Interviewer: What surface does this nanobody cover on its target, Sperm-associated antigen 1-like?

Designer: A mostly helical face, mixing hydrophobic and charged side chains, plus a stretch near the C-terminus. All structures and outcomes here are predictions, untested by experiment.

Interviewer: Both chains are numbered sequentially. The target is: MDATALTEREKVLVASREKDKGNEAFKANDYEEAVLYYTRSLSVLPTVAGYNNRAQSEIKLQHWHNALNDCQKVLEMEPDNMKALLRRATVLEQQGNYQNAAEDLRNVLQTEPQNITATV

The starting binder is: QVQLQESGGGLEQPGGSLRLSCATSGVISSIFILGWYRQAPGKQRELVATFARLGIIYYADFVEGRFTISRDNAKNTVYLQMNGLRPEDTAVYYCHALAETPNDLDYVDYWGQGTQVTVSS

The two are predicted to dock like this:
């Protein structure tokens, strides 16, 4: 897809559509296909959601290095992003880096103090 | 879906003790973080104590060693042992869980209905 010919609005729509295709593949447990669609989405528009979802797909595939890179992309954009911290902690644990995994978990626990909606 | 049911609140004297319980049910394997928040009248809800994977336990500074979080996996129940109670601990205490959605792409917060803890002044 030629992203250089698209308006900003069109980029958002195309990236969202490709991400939705990735989500459908993920729900079907087709994680290699999910990675493909998320990669297409990110090539159009780099987004927190795209990187986060690709990271989770790479975790399911046990592609730890790729997952770590995607988590780090999210955290460059949003340093306190909960999903990325939780996923990076998972990857770091798998790599035996328990101290840094624990630090990511502590950051999550410290950054979720206010905006919590009760579900009953 | 995850369901949380608190119990164990009540009226206590300063220096006294209470043990709060939170029974968990539903898709319990989806729970990543589990613990306790509290909300005093006119104040925002605040974290009290919680634990996450890798054995990470967090206590808010105001706990000052007085409370202990623990769990009984056979009963799917988390506890908050509250010792050295002070009037400032008067609040509604809520069990909280952070859990993955069924598709594992998102996380969602679940809350119990709360249990009142009142410490006389």
């Amino acid at each position: 897809m030629d992203a250089t010919a698209l308006t900003e609005r069109e980029k958002v729509l195309v990236a969202s559509r490709e991400k939705d295709k990735g989500n459908e593949a993920f729900k079907a447990n087709d994680y290699e296909e999910a990675v493909l669609y998320y990669t297409r989405s990110l090539s159009v528009l780099p987004t927190v959601a795209g990187y986060n979802n690709r990271a989770q797909s790479e975790i399911k595939l046990q592609h730890w290095h790729n997952a770590l890179n995607d988590c780090q992309k999210v955290l460059e954009m949003e340093p306190d992003n909960m999903k990325a911290l939780l996923r990076r902690a998972t990857v770091l644990e798998q790599q035996g880096n328990y101290q840094n995994a624990a630090e990511d978990l502590r950051n999550v626990l410290q950054t979720e103090p206010q905006n919590i909606t009760a579900t009953v | 879906q995850v369901q949380l049911q608190e119990s164990g609140g009540g009226l206590e004297q300063p220096g006294g003790s209470l043990r709060l319980s939170c029974a968990t049910s539903g898709v319990i394997s989806s729970i990543f973080i589990l613990g306790w928040y509290r909300q005093a009248p006119g104040k925002q809800r605040e974290l009290v104590a919680t634990f996450a994977r890798l054995g990470i336990i967090y206590y808010a500074d105001f706990v000052e060693g007085r409370f202990t979080i623990s769990r009984d996996n056979a009963k799917n129940t988390v506890y908050l042992q509250m010792n050295g109670l002070r009037p400032e601990d008067t609040a509604v205490y809520y069990c909280h869980a952070l859990a993955e959605t069924p598709n594992d792409l998102d996380y969602v917060d679940y809350w119990g209905q709360g249990t009142q803890v009142t410490v006389s002044s």

What comes of changing the binder's Leu54 to His?

Designer: This CDR2 leucine rests against target Glu93, Ala101 and Leu105. Predicted affinity holds steady, so the start remains the working design. Histidine hydrogen-bonds to Glu93 and meets target Tyr98, perhaps offsetting lost hydrophobic contact.

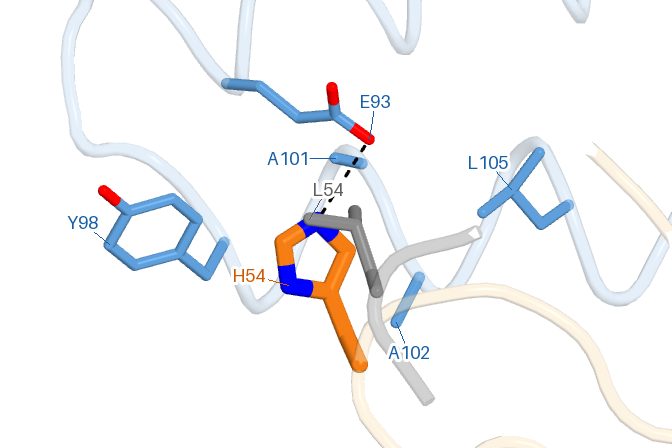
Leu54 to His near target Glu93, Tyr98 and Leu105, with the old side chain gray, the new orange and target residues blue. Here and below, any dashes link polar atoms that lie close in one sampled model; the description keeps to bonds found in a majority of the models.

Interviewer: And Phe32 to Tyr, in CDR1?

Designer: Phe32 lies on target Leu86. The modelled interaction is about as strong, and phenylalanine stays. Tyrosine keeps that contact, its hydroxyl apparently adding little.

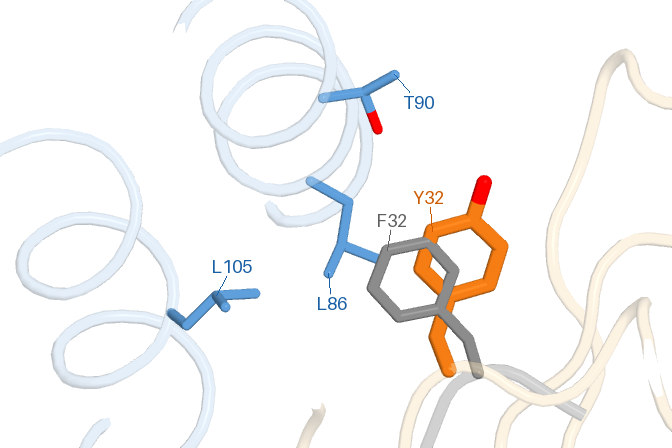
Phe32 to Tyr beside target Leu86, Thr90 and Leu105.

Interviewer: What about Phe32 to Trp with Leu98 to Phe?

Designer: Phe32 covers target Leu86, and Leu98, in CDR3, covers target Met82. Predicted affinity hardly moves, and neither is kept. The rings also reach target Leu105 and Ile116 respectively, but contacts disappear elsewhere, possibly cancelling any gain.

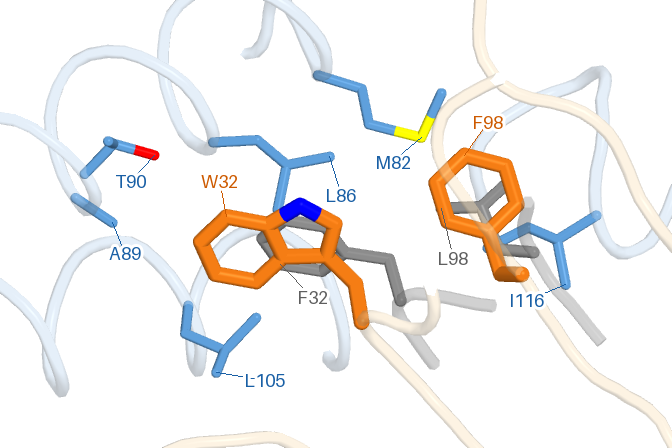
Phe32 to Trp and Leu98 to Phe near target Met82, Leu86, Leu105 and Ile116.

Interviewer: Suppose a step combines His96 to Leu and Leu98 to Asp?

Designer: In CDR3, His96 grazes target Ile116 while Leu98 touches Met82. The modelled interaction gets weaker, so both are dropped. Leu96 only brushes target Glu112, and Asp98 brings a negative charge near that glutamate. Repulsion and lost packing are plausible causes.

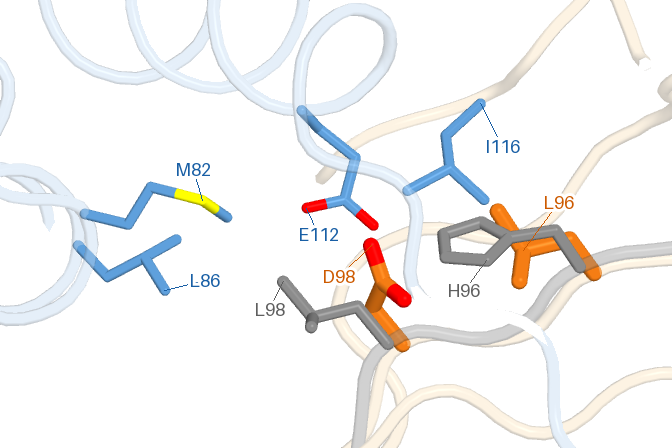
His96 to Leu and Leu98 to Asp near target Met82, Glu112 and Ile116.

Interviewer: How do Leu105 to Lys and Tyr107 to Met fare, both in CDR3?

Designer: The binder's Leu105 nestles among target Asn23, Phe26, Asn53 and Gln56, its backbone hydrogen-bonded to Arg87. Tyr107 spans target Met82, Lys83 and Leu86. Predicted affinity falls sharply, and the pair is discarded. Lysine loses Asn23 and Gln56, and methionine retains only Leu86. Poorer packing at either site could be responsible.

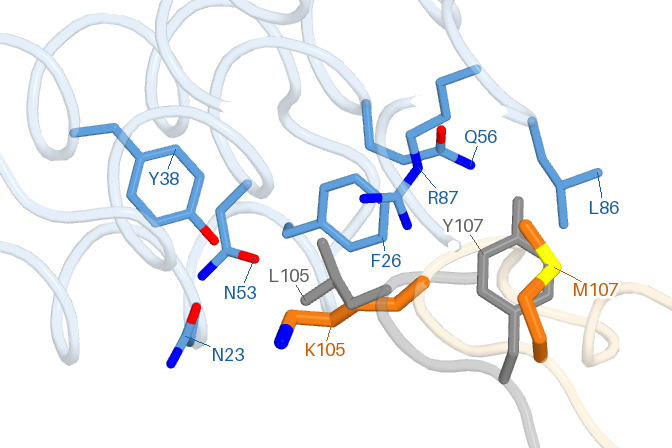
Leu105 to Lys and Tyr107 to Met near target Phe26, Asn53, Leu86 and Arg87.

Interviewer: And Tyr107 to Phe?

Designer: Tyrosine starts on that same patch of target Met82, Lys83 and Leu86. Predicted affinity rises, and Phe107 enters the working design. All three contacts persist, while framework Leu47 picks up target Pro113. A ring without a hydroxyl may better suit this largely nonpolar patch.

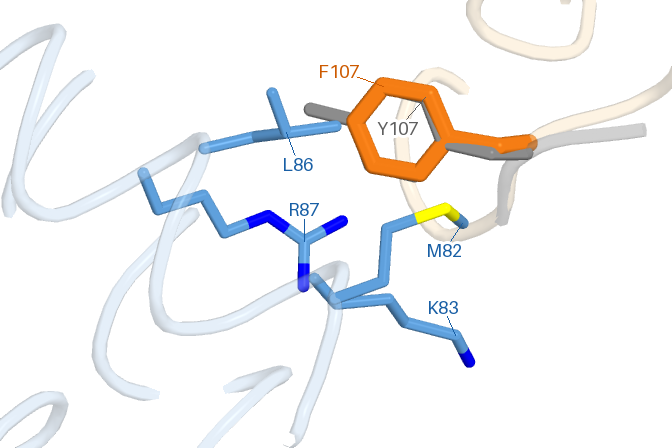
Tyr107 to Phe against target Met82, Lys83 and Leu86.

Interviewer: What does Asn103 to Gly do?

Designer: This CDR3 asparagine leans on target Lys27. The modelled interaction is essentially unchanged, and asparagine remains. Glycine merely skims target Phe26, suggesting the Lys27 contact contributes little.

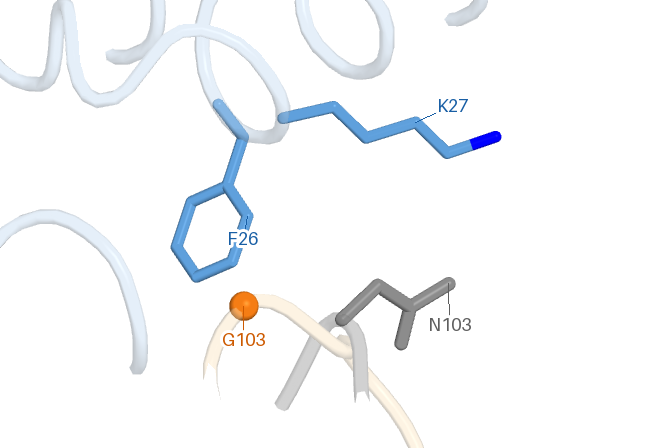
Asn103 to Gly near target Phe26 and Lys27.

Interviewer: Take Leu54 to Lys with Leu105 to Asn.

Designer: Leu54 contacts target Glu93, Ala101, Ala102 and Leu105, and the binder's own Leu105 occupies the pocket by target Phe26. The modelled interaction gets much weaker, so neither survives. The binder shifts, and lysine keeps only Glu93. Asparagine hydrogen-bonds to target Asn53 and Arg87, but these bonds probably cannot repay the loss of two hydrophobic side chains.

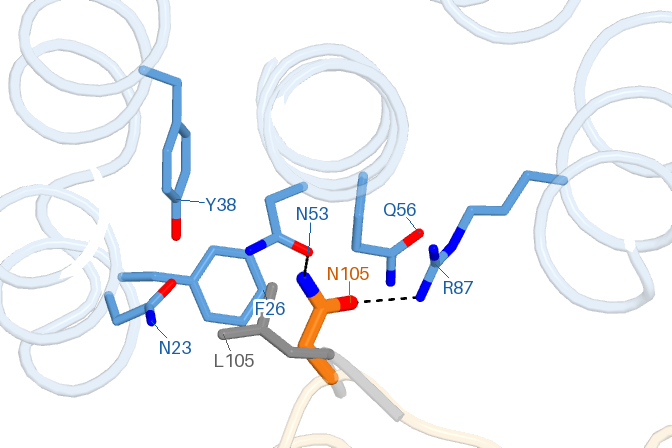
Leu105 to Asn among target Phe26, Asn53, Gln56 and Arg87.

Interviewer: What about Glu100 to Gln with Leu105 to Glu?

Designer: Glu100, in CDR3, hydrogen-bonds to target Gln56, beside the pocket holding Leu105. Predicted affinity falls, and both are set aside. Gln100 scarcely reaches Gln56, and Glu105 keeps only target Phe26 and the backbone bond to Arg87. Either loss could matter.

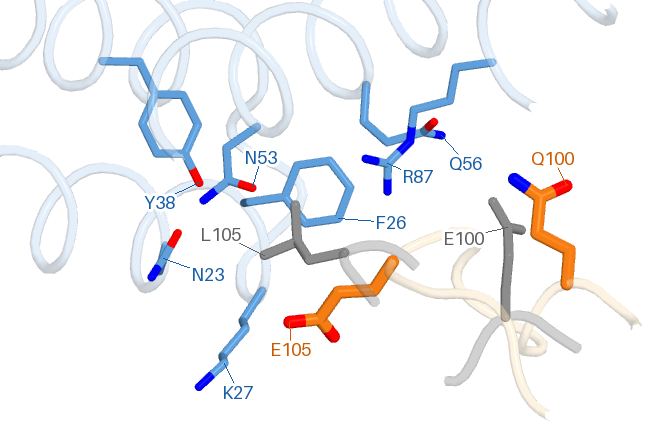
Glu100 to Gln and Leu105 to Glu near target Phe26, Gln56 and Arg87.

Interviewer: And Leu105 to Phe alone?

Designer: Leucine sits among target Asn23, Phe26, Asn53 and Gln56. With the ring, the modelled interaction gets weaker, so leucine stays. Phenylalanine adds target Tyr38 and a backbone bond to Lys83, but the binder's neighboring Asp104 loses Phe26 and its backbone bond to Arg87. The extra bulk may disturb the loop.

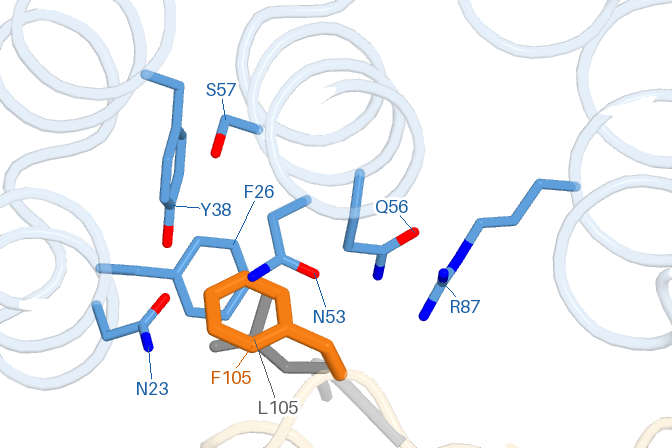
Leu105 to Phe among target Asn23, Phe26, Tyr38 and Asn53.

Interviewer: How about Ile57 to Leu with Asp106 to Leu?

Designer: Ile57, in CDR2, grazes target Leu109, while Asp106, in CDR3, forms a salt bridge with target Lys83. There is a large fall in predicted affinity, and the pair is rejected. Leu57 has no lasting contact, and Leu106 only brushes target Lys83 and Ala118. The missing salt bridge is the likelier cause, though it is not isolated.

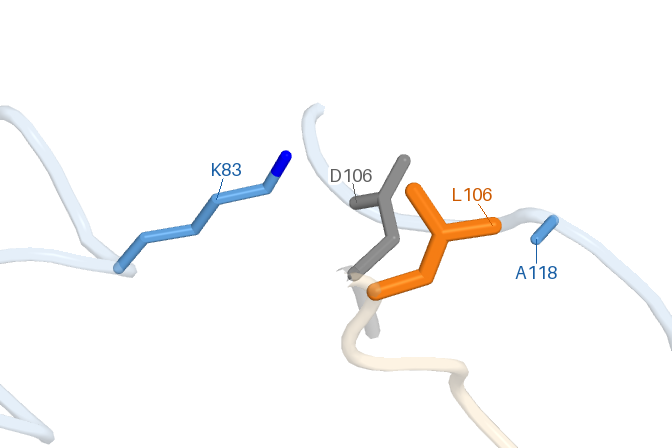
Asp106 to Leu near target Lys83 and Ala118.

Interviewer: And Ile57 to Val with Leu105 to Asp?

Designer: Ile57 is marginal to target Leu109, whereas Leu105 fills the Phe26 pocket. The modelled interaction becomes far weaker, and neither carries forward. Valine makes no consistent contact. Aspartate loses all the packing, leaving a backbone bond to target Lys83. A short, charged side chain seems ill suited here.

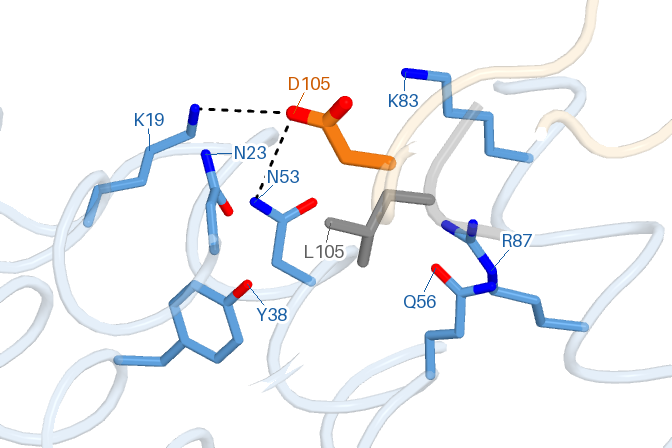
Leu105 to Asp near target Asn23, Asn53, Lys83 and Arg87.

Interviewer: What follows from Ile33 to Tyr with Asp104 to Gly?

Designer: Ile33, in CDR1, touches target Leu109. Asp104 lies against target Phe26, forms a salt bridge with Lys60, and bonds through its backbone to Gln56 and Arg87. Predicted affinity rises, and both join the working design. Tyrosine spreads over target Leu86, Leu105, Val108 and Leu109, hydrogen-bonding to that Leu105's backbone. Glycine keeps only the Gln56 bond. The binder resettles, with Leu47 on target Ile116 and Ile57 bonded backbone to backbone with target Thr119. Broader packing could explain the gain, but neither substitution can be credited alone.

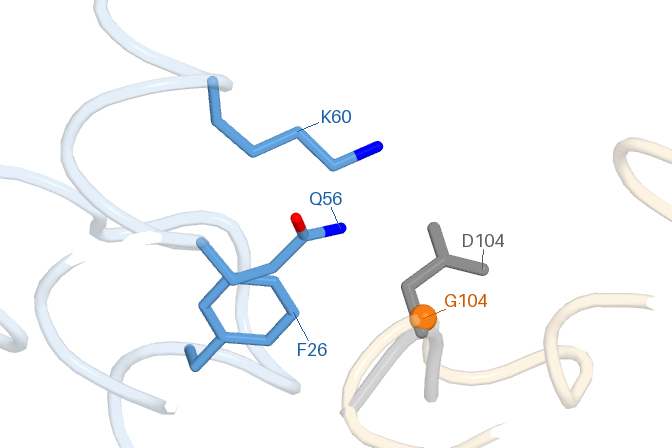
Asp104 to Gly near target Phe26, Gln56 and Lys60.

Interviewer: What about Glu100 to Leu?

Designer: Glu100 now only skims target Gln56. Predicted affinity falls, so glutamate stays. Leucine finds no steady partner, and the binder moves, losing those contacts with Ile116 and Thr119. The local contacts do not explain why.

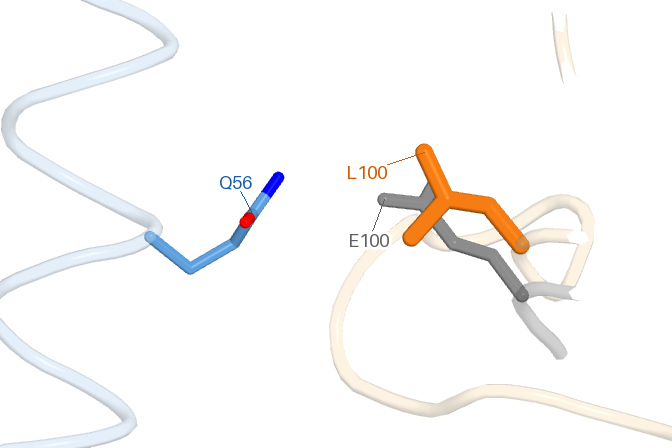
Glu100 to Leu near target Gln56.

Interviewer: And Glu100 to Tyr?

Designer: From the same light touch on target Gln56, the modelled interaction gets weaker, and tyrosine is dropped. It packs and hydrogen-bonds with Gln56, yet the same distant contacts go, along with the bond from binder Arg53 to target Thr90. Glutamate may help hold the overall orientation.

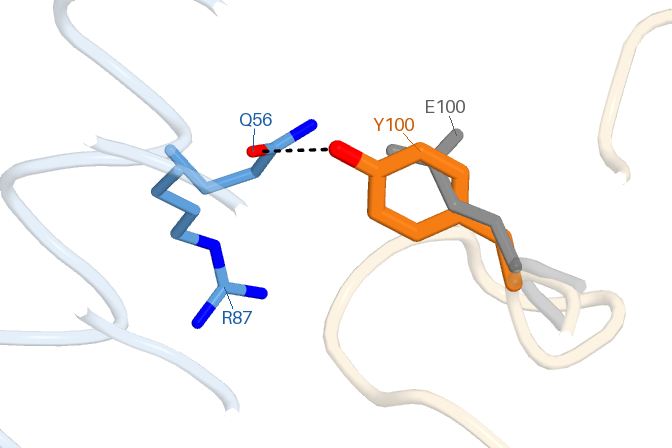
Glu100 to Tyr near target Gln56 and Arg87.

Interviewer: What does Asn103 to Trp bring?

Designer: Asparagine rests on target Lys27. Predicted affinity stays level, and the working design stands. Tryptophan touches Lys27 too. The binder shifts and loses the Ile116 and Thr119 contacts here as well, so their loss need not be costly.

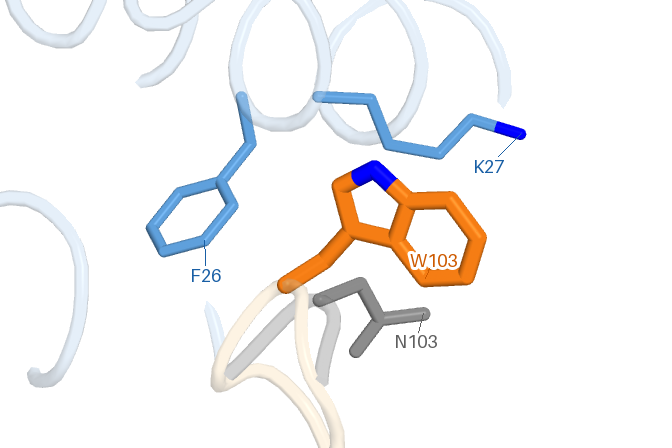
Asn103 to Trp beside target Phe26 and Lys27.

Interviewer: Consider Ile56 to Val with Leu98 to Asn.

Designer: Ile56, in CDR2, meets target Ala102, and Leu98 meets Met82. Predicted affinity falls, and both are discarded. Valine retains Ala102, but asparagine only grazes Met82 and nearby residues as the binder shifts. Lost hydrophobic packing at binder position 98 is a reasonable suspect.

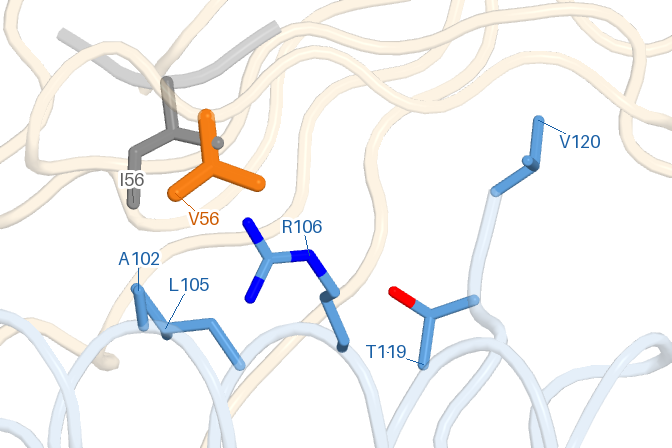
Ile56 to Val near target Ala102, Leu105 and Arg106.

Interviewer: And Tyr59 to Leu?

Designer: This CDR2 residue hydrogen-bonds backbone to backbone with target Thr117. The modelled interaction is much the same, so tyrosine remains. Leucine preserves the bond, which presumably depends little on the side chain.

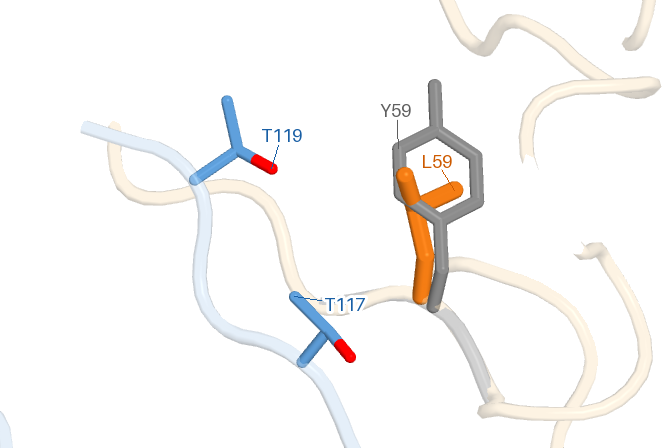
Tyr59 to Leu beside target Thr117 and Thr119.

Interviewer: Which design comes out best overall?

Designer: The one carrying Tyr33, Gly104 and Phe107. Its predicted affinity is far above the start's, and its interface is modelled with confidence.

Its sequence is: QVQLQESGGGLEQPGGSLRLSCATSGVISSIFYLGWYRQAPGKQRELVATFARLGIIYYADFVEGRFTISRDNAKNTVYLQMNGLRPEDTAVYYCHALAETPNGLDFVDYWGQGTQVTVSS

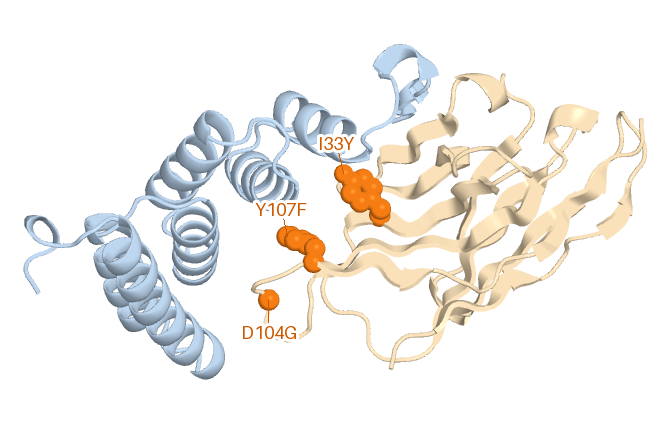
The final complex, target pale blue and binder pale orange, with side chains that differ from the start as orange spheres.

Interviewer: So what does this target want from a binder?

Designer: The predictions favor hydrophobic cover along its helices: Phe107 and a nonpolar residue at binder position 98 over target Met82, an aromatic at 32 on target Leu86, and Tyr33, accompanied by Gly104, reaching target Val108 and Leu109. They favor leucine at binder position 105 in the Phe26 pocket, Asp106 opposite target Lys83, and keeping Glu100. At the edge, binder residues 57, 59 and 61 make backbone bonds to the target's C-terminal stretch. Binder positions 59 and 103 appear tolerant.

They argue against a bulky ring at binder position 105, and against leucine or tyrosine at 100. On evidence from paired substitutions only, they also disfavor polar or charged residues at 98 and 105, and removing the charge at 106.